# A minibinder for an Escherichia coli pyruvyl transferase family protein

The binder covers a largely hydrophobic surface, where aromatic side chains on the target's strands lie beside helices rich in leucine and isoleucine. The target is a polysaccharide pyruvyl transferase family protein from Escherichia coli, possibly one domain of it, and the binder has 72 residues and three helices.

Target sequence: MKVAVVYHYFAHYREHVFEELIRIVNEKESTIQFYGDIHSNEPNLNTYKFDNHKDKFARVNNIWFGKFLWQSNLISKLFRDSPDTIIFLGQFNFISTWISAILFRLMGKRILFWGHGVYGSEKGLKRIVRNIFNRLPHIYMTYGEHAKELMVLSGIKESSISVIYNSLNVK

Starting binder: DDLPDEAKKAIKKDMKVMLKELAKLMKRLEKAKDDGADDEKRKRKLAAFRAMAKGMKDFMKDPDFFALFLNQ

A model of the two together, with the target as the first chain:
Amino acid sequence: MKVAVVYHYFAHYREHVFEELIRIVNEKESTIQFYGDIHSNEPNLNTYKFDNHKDKFARVNNIWFGKFLWQSNLISKLFRDSPDTIIFLGQFNFISTWISAILFRLMGKRILFWGHGVYGSEKGLKRIVRNIFNRLPHIYMTYGEHAKELMVLSGIKESSISVIYNSLNVK
Amino acid sequence: DDLPDEAKKAIKKDMKVMLKELAKLMKRLEKAKDDGADDEKRKRKLAAFRAMAKGMKDFMKDPDFFALFLNQ
């Protein structure tokens, strides 16, 4: 099984998570590839450079227009590498994520999001758009049971929500 | 707030690559009709790919369309 992980960048303080993912996937006789930029748009955030795992990282170039993101070369690299499963960061402002998730799901790929789910006080069109976005993956992976509860209350099927705190099983 | 011309060119180039790959996928789905595949599922996939290609072409013609969709 070939797994792609797509973020805008990989925060250095999460290095142990990325290294553990690489180890677990290798033990399961699968492969993992990380896609993201090497630069953060946040001034005090260092990115993880994959120095000991250069073969596991493919750089894409972030293009920001206001709060929205387009990840240049992402789609061509996903076509090139042809992963079976794609995990995206669950940020609905990432336009390339919308397009890639829809396209590759239509191609029969397994799509997962990893994110915060919904915000309890969110209203109006933004709430509607986020709910549509959160239905794009086959499984939404979130950080806690409270986040899962809020997503269920917003109308997302409970069976499509997974809480991951101590385990990263992409199957 | 204003994208540099090089950034706009890069986005359009990415969209053209995707349109090329979509054309290949649509051609393969059309060929599957000749092999007796499930026509209703195939027709729905083909319609979805065509709508996606149209949306990408419209975005490349009018980048303000994209901004209007996302500024709500």

All structures and outcomes here are computed, not measured, so real binding may differ. Each design is compared with the baseline, the best design so far, and its mutations carry forward only where stated. Residues belong to the binder unless marked as the target's.

## Helices 1 and 3

Design 1. How does target engagement change with leucine in place of Val17, aspartate in place of Leu22 and methionine in place of Leu70?

Prediction: Probably much weaker engagement. The original residues rest against target Ser76, Leu103 and Phe68, respectively, but the variant cannot be placed reliably. A charge beside target Leu103 may be costly, though the mutations are not separated.

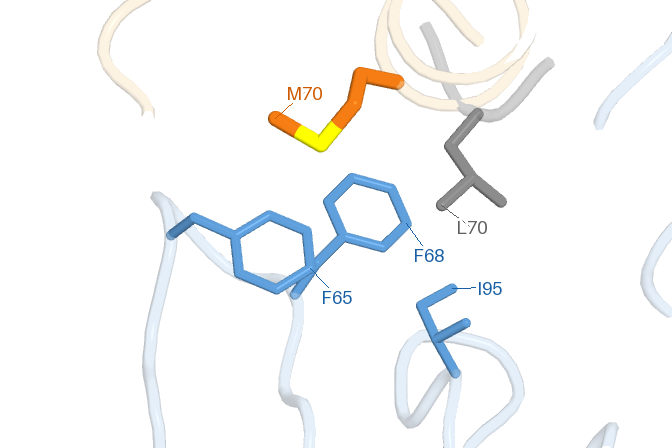
Methionine (orange) in place of Leu70 (gray), with target Phe65, Phe68 and Ile95 (blue). Dashes in these pictures mark polar contacts in a single prediction; a bond that most other predictions lack is treated as absent in the text.

Design 2. Is the variant with threonine in place of Ala10 and tyrosine in place of Met15 a stronger binder?

Prediction: No, it is expected to be much weaker. Ala10 only grazes target Ile63 and Ser72, and Met15 has no consistent partner. The variant's position is uncertain; the larger side chains may crowd the interface.

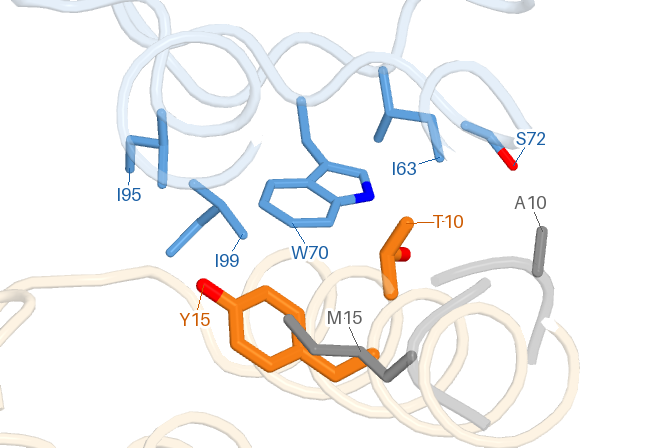
Tyrosine in place of Met15 and threonine in place of Ala10, with target Ile63, Trp70 and Ile99.

Design 3. What is the expected binding outcome of arginine in place of Lys12, isoleucine in place of Val17 and tyrosine in place of Phe66?

Prediction: Probably diminished binding. Lys12 makes no lasting contact, Val17 meets target Ser76, and Phe66 meets target Phe65 and Ile95. The variant has no dependable placement, leaving the cost of these conservative mutations unexplained.

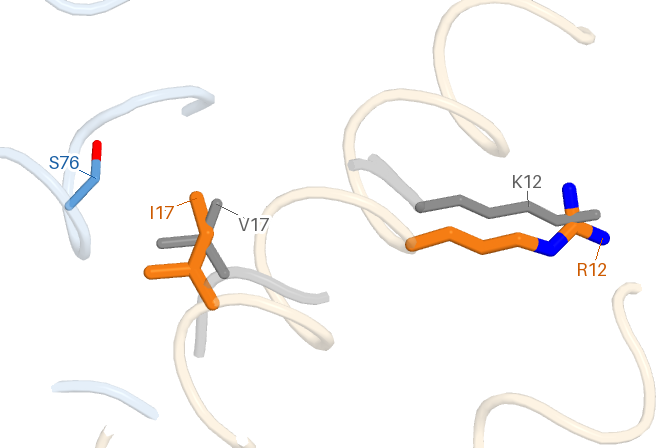
Isoleucine in place of Val17 and arginine in place of Lys12, with target Ser76.

Design 4. What happens to engagement with tyrosine in place of both Glu21 and Leu25, and lysine in place of Leu70?

Prediction: Probably no change. The tyrosines keep the contacts with target Phe79 and Met107. Lys70 loses target Phe68, but Gln72 picks it up, while Ala7 and Phe69 gain target Ile63 and Phe65, perhaps compensating.

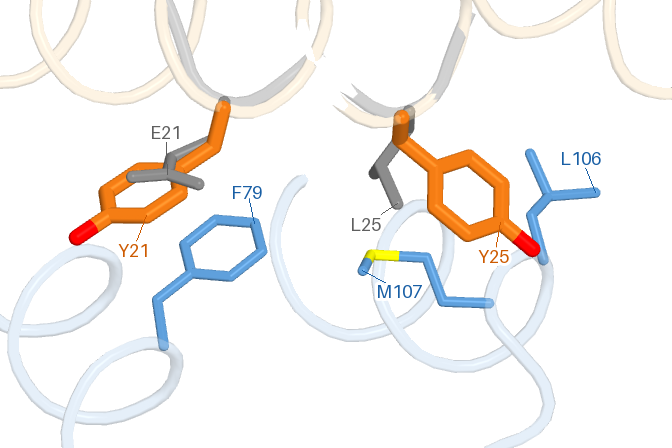
Tyrosines in place of Glu21 and Leu25, with target Phe79, Leu106 and Met107.

Design 5. Does glutamate in place of both Met18 and Phe66 make a stronger binder?

Prediction: No, a weaker one is predicted. Met18 lies against target Ile75, Ile99 and Leu103, and Phe66 also has nonpolar partners. The variant finds no clear position, plausibly because burying carboxylates is unfavorable.

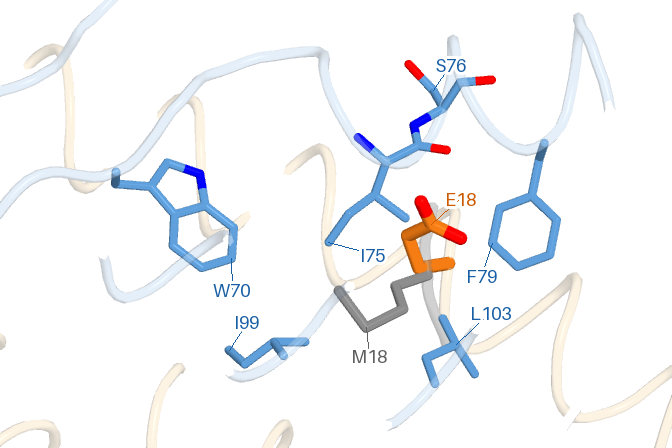
Glutamate in place of Met18, overlaid on the baseline pose, with target Ile75, Ile99 and Leu103.

Design 6. What binding outcome is expected from glutamate in place of Asp14 and leucine in place of both Met15 and Met18?

Prediction: Probably greatly diminished binding. Asp14 hydrogen-bonds to target Trp70, Ser72 and the backbone of target Asn73. Glutamate's extra length may disrupt that geometry, but the variant's placement is unresolved and either leucine could contribute.

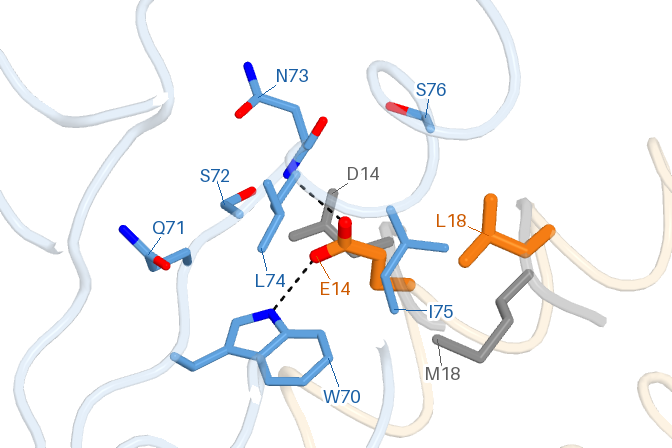
Glutamate in place of Asp14 and leucine in place of Met18, with target Trp70, Ser72 and Ile75.

Design 7. How is engagement affected by asparagine in place of Leu22 and serine in place of Phe66?

Prediction: Probably no change. Position 22 lets go of target Leu103, Ser66 merely brushes target Phe65, and Leu70 loses target Phe68. New contacts from Ala7, Met18 and Phe69 to target Ile63, Trp70 and Phe65 may offset this.

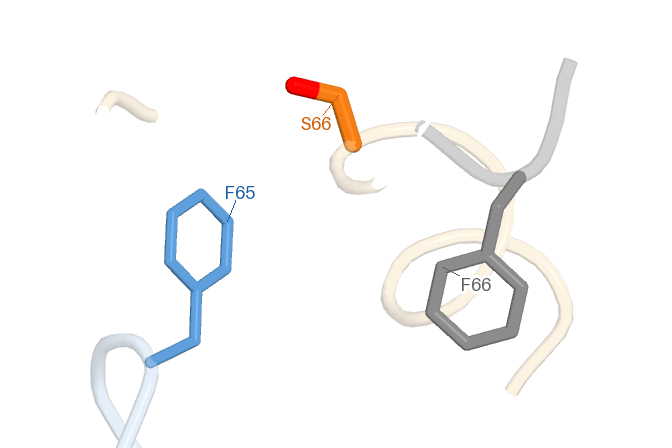
Serine in place of Phe66 beside target Phe65, with the baseline overlaid on the new pose.

Design 8. Is the variant with asparagine in place of Asp14 a stronger binder?

Prediction: No, its modelled binding is much weaker. Asparagine is similar in size, but removes the charge and turns one hydrogen-bond acceptor into a donor. No reliable arrangement emerges, suggesting that target Trp70, Ser72 and Asn73 favor the carboxylate.

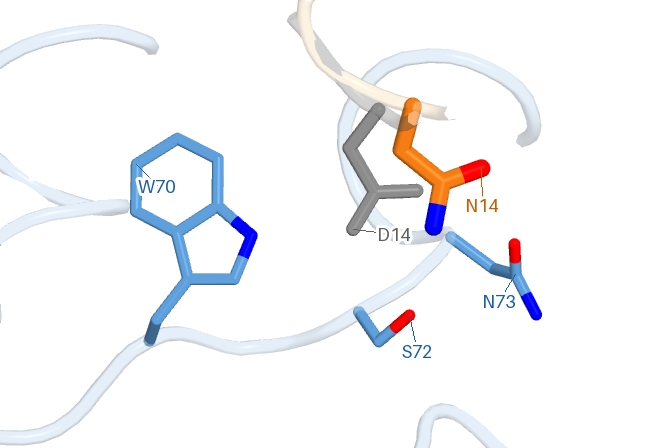
Asparagine in place of Asp14, overlaid on the baseline pose, with target Trp70, Ser72 and Asn73.

## Helix 2 and the surrounding contacts

Design 9. What is the expected binding outcome of glutamate in place of both Lys45 and Leu70?

Prediction: Probably greatly diminished binding. Lys45 skims target Leu106 and Leu70 meets target Phe68; the variant's contacts cannot be trusted. Position 70 accepts lysine in design 4, so added negative charge is a likelier cause than lost packing.

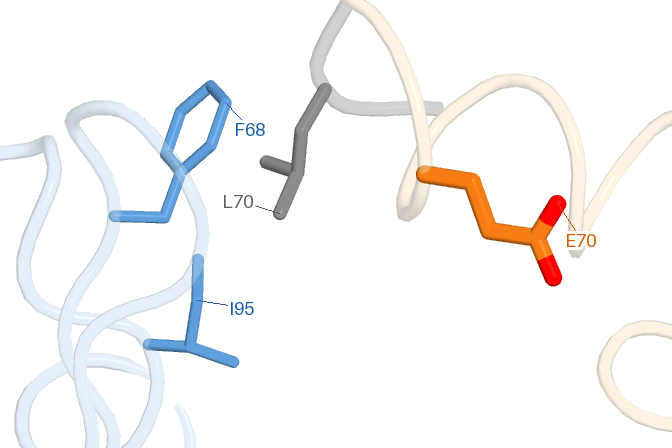
Glutamate in place of Leu70, overlaid on the baseline pose, with target Phe68 and Ile95.

Design 10. What is the consequence of phenylalanine in place of Met52 for target engagement?

Prediction: Probably much stronger engagement, and this becomes the baseline. Phe52 keeps target Ile102 and Leu103 and adds target Leu106. Met15 and Met56 gain target Ile99, while Val17, Met18 and Ala48 lose target Ser76, Ile99 and Leu106, respectively. The rigid ring may seat the binder better on this aliphatic helix.

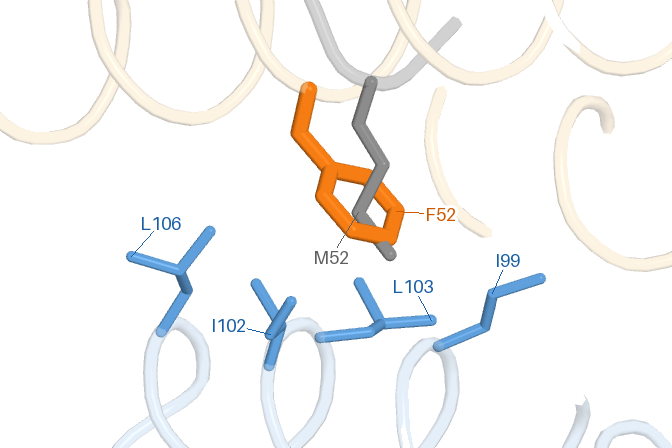
Phenylalanine in place of Met52, with target Ile99, Ile102, Leu103 and Leu106.

Design 11. Do isoleucine in place of Leu3 and glutamate in place of Ala53 make a stronger binder?

Prediction: Yes, stronger binding is expected, and both join the baseline. Loop position 3 touches target Phe65 either way, and position 53 has no regular partner before or after, so the contacts do not explain the gain.

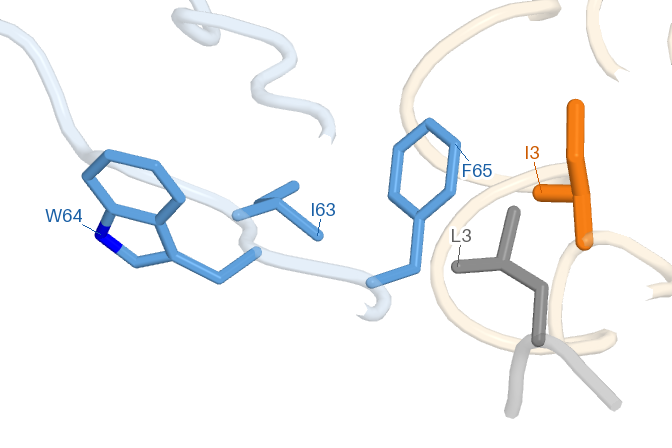
Isoleucine in place of Leu3, with target Ile63, Trp64 and Phe65.

Design 12. What binding outcome is expected from arginine in place of Lys45?

Prediction: Probably unchanged binding. Packing against target Met107 gives way to glancing contacts with target Leu106, Met107 and Gly108. Keeping a long, positive side chain may be enough.

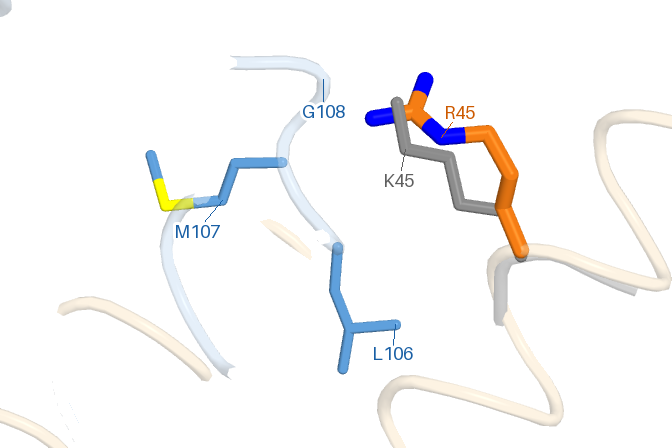
Arginine in place of Lys45, with target Leu106, Met107 and Gly108.

Design 13. How does engagement respond to asparagine in place of Phe66 and tyrosine in place of Phe69?

Prediction: Probably weaker engagement. Neither residue at position 66 holds the target in this background. Tyr69 loses phenylalanine's contacts with target Leu125 and Val129, and Leu70 loses target Trp98. The hydroxyl may suit that nonpolar patch poorly, though Asn66 could also unsettle helix 3.

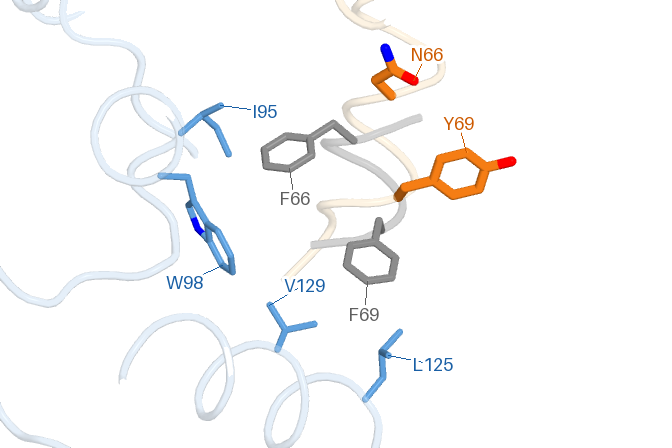
Tyrosine in place of Phe69 and asparagine in place of Phe66, with target Trp98, Leu125 and Val129.

Design 14. Is the variant with methionine in place of Phe52 a stronger binder?

Prediction: No, it is predicted to be much weaker. Methionine still reaches target Ile102, Leu103 and Leu106, but Met56 loses target Ile99. The ring's advantage may lie in its fit and in positioning its neighbor.

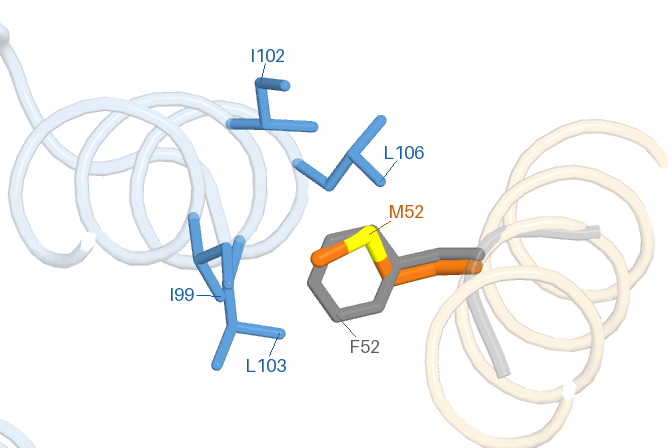
Methionine in place of Phe52, with target Ile99, Ile102, Leu103 and Leu106.

Design 15. What is the expected binding outcome of serine in place of Asp14 and phenylalanine in place of Lys45?

Prediction: Probably greatly diminished binding. The variant has no convincing placement. Serine, short and neutral, likely cannot reproduce aspartate's hydrogen bonds, although changing Lys45 beside target Met107 may also matter.

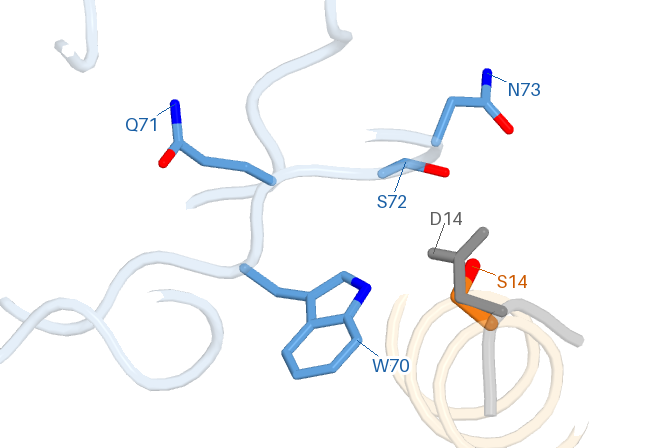
Serine in place of Asp14, overlaid on the baseline pose, with target Trp70, Ser72 and Asn73.

## The chain ends and the surface around target Ile99

Design 16. What happens to engagement with leucine in place of both Ile3 and Met56?

Prediction: Probably much weaker engagement. Leu3 keeps target Phe65, but Leu56 scarcely reaches target Ile99. Asp14, Leu25 and Lys45 lose packing against target Ser72, Phe79 and Met107, while Val17, Met18 and Leu70 gain contacts. Methionine's longer reach may matter, but part of design 11 is also undone.

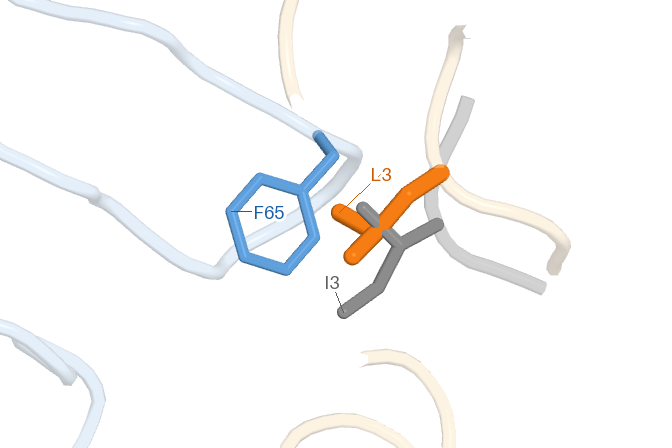
Leucine in place of Ile3, with target Phe65.

Design 17. Do leucine in place of Met15, arginine in place of Lys45 and leucine in place of Ala67 make a stronger binder?

Prediction: Yes, predicted binding is stronger, and all three join the baseline. Leu15 retains target Trp70 and Ile99, and Arg45 behaves as in design 12. Where alanine only grazes target Phe68, Leu67 nestles against target Phe65, Phe68 and Ile95. That extra hydrophobic burial may help, but its contribution is not isolated.

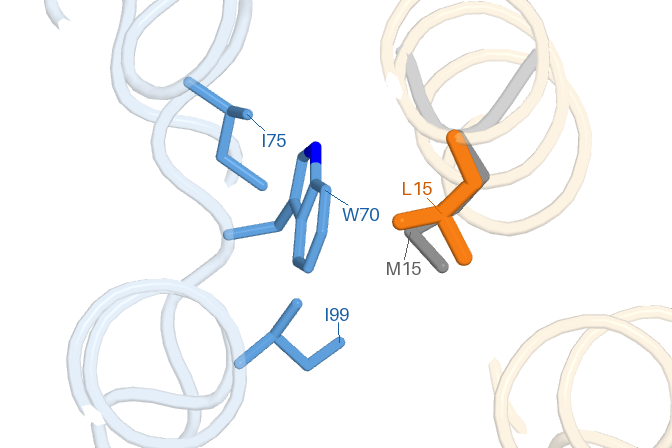
Leucine in place of Met15, with target Trp70, Ile75 and Ile99.

Design 18. What binding outcome is expected from asparagine in place of Gln72?

Prediction: Probably unchanged binding. Gln72 rests on target Leu125, whereas the shorter amide just brushes target Leu125 and Lys126. This terminal contact appears to contribute little.

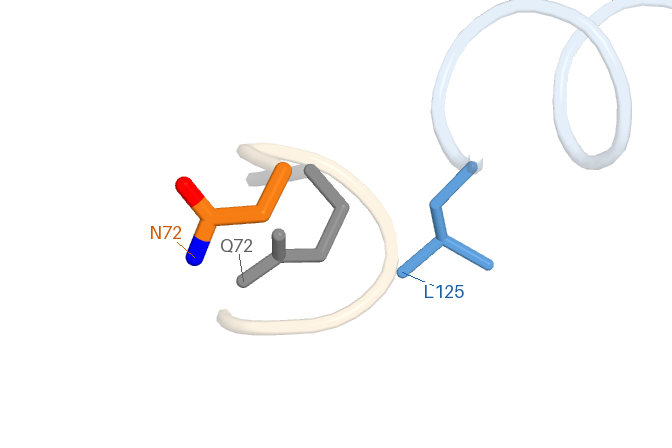
Asparagine in place of Gln72, with target Leu125.

## The whole interface

Design 17 is the best overall, with much stronger predicted binding than the start. It carries the new residues Ile3, Leu15, Arg45, Phe52, Glu53 and Leu67.

Final binder: DDIPDEAKKAIKKDLKVMLKELAKLMKRLEKAKDDGADDEKRKRRLAAFRAFEKGMKDFMKDPDFFLLFLNQ

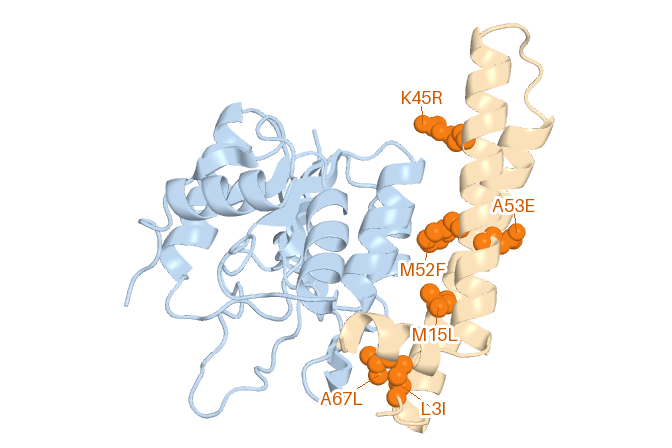
The final complex, with the target pale blue, the binder pale orange and the mutated side chains as orange spheres.

The predictions favor a precise polar anchor amid hydrophobic packing: aspartate at position 14 for target Trp70 and Ser72, and phenylalanine at 52 for target Ile102, Leu103 and Leu106. Single mutations support both. Combined mutations suggest, less firmly, nonpolar Leu15 and Met56 at target Ile99, Met18 at target Ile75 and Leu103, Ile3 and Leu67 around target Phe65, and Phe69 at target Val129.

Positions 21, 22, 25, 66 and 72 tolerate some changes. The predictions disfavor replacing Asp14 or returning Phe52 to methionine and, more tentatively, placing new carboxylates against the target's hydrophobic surface.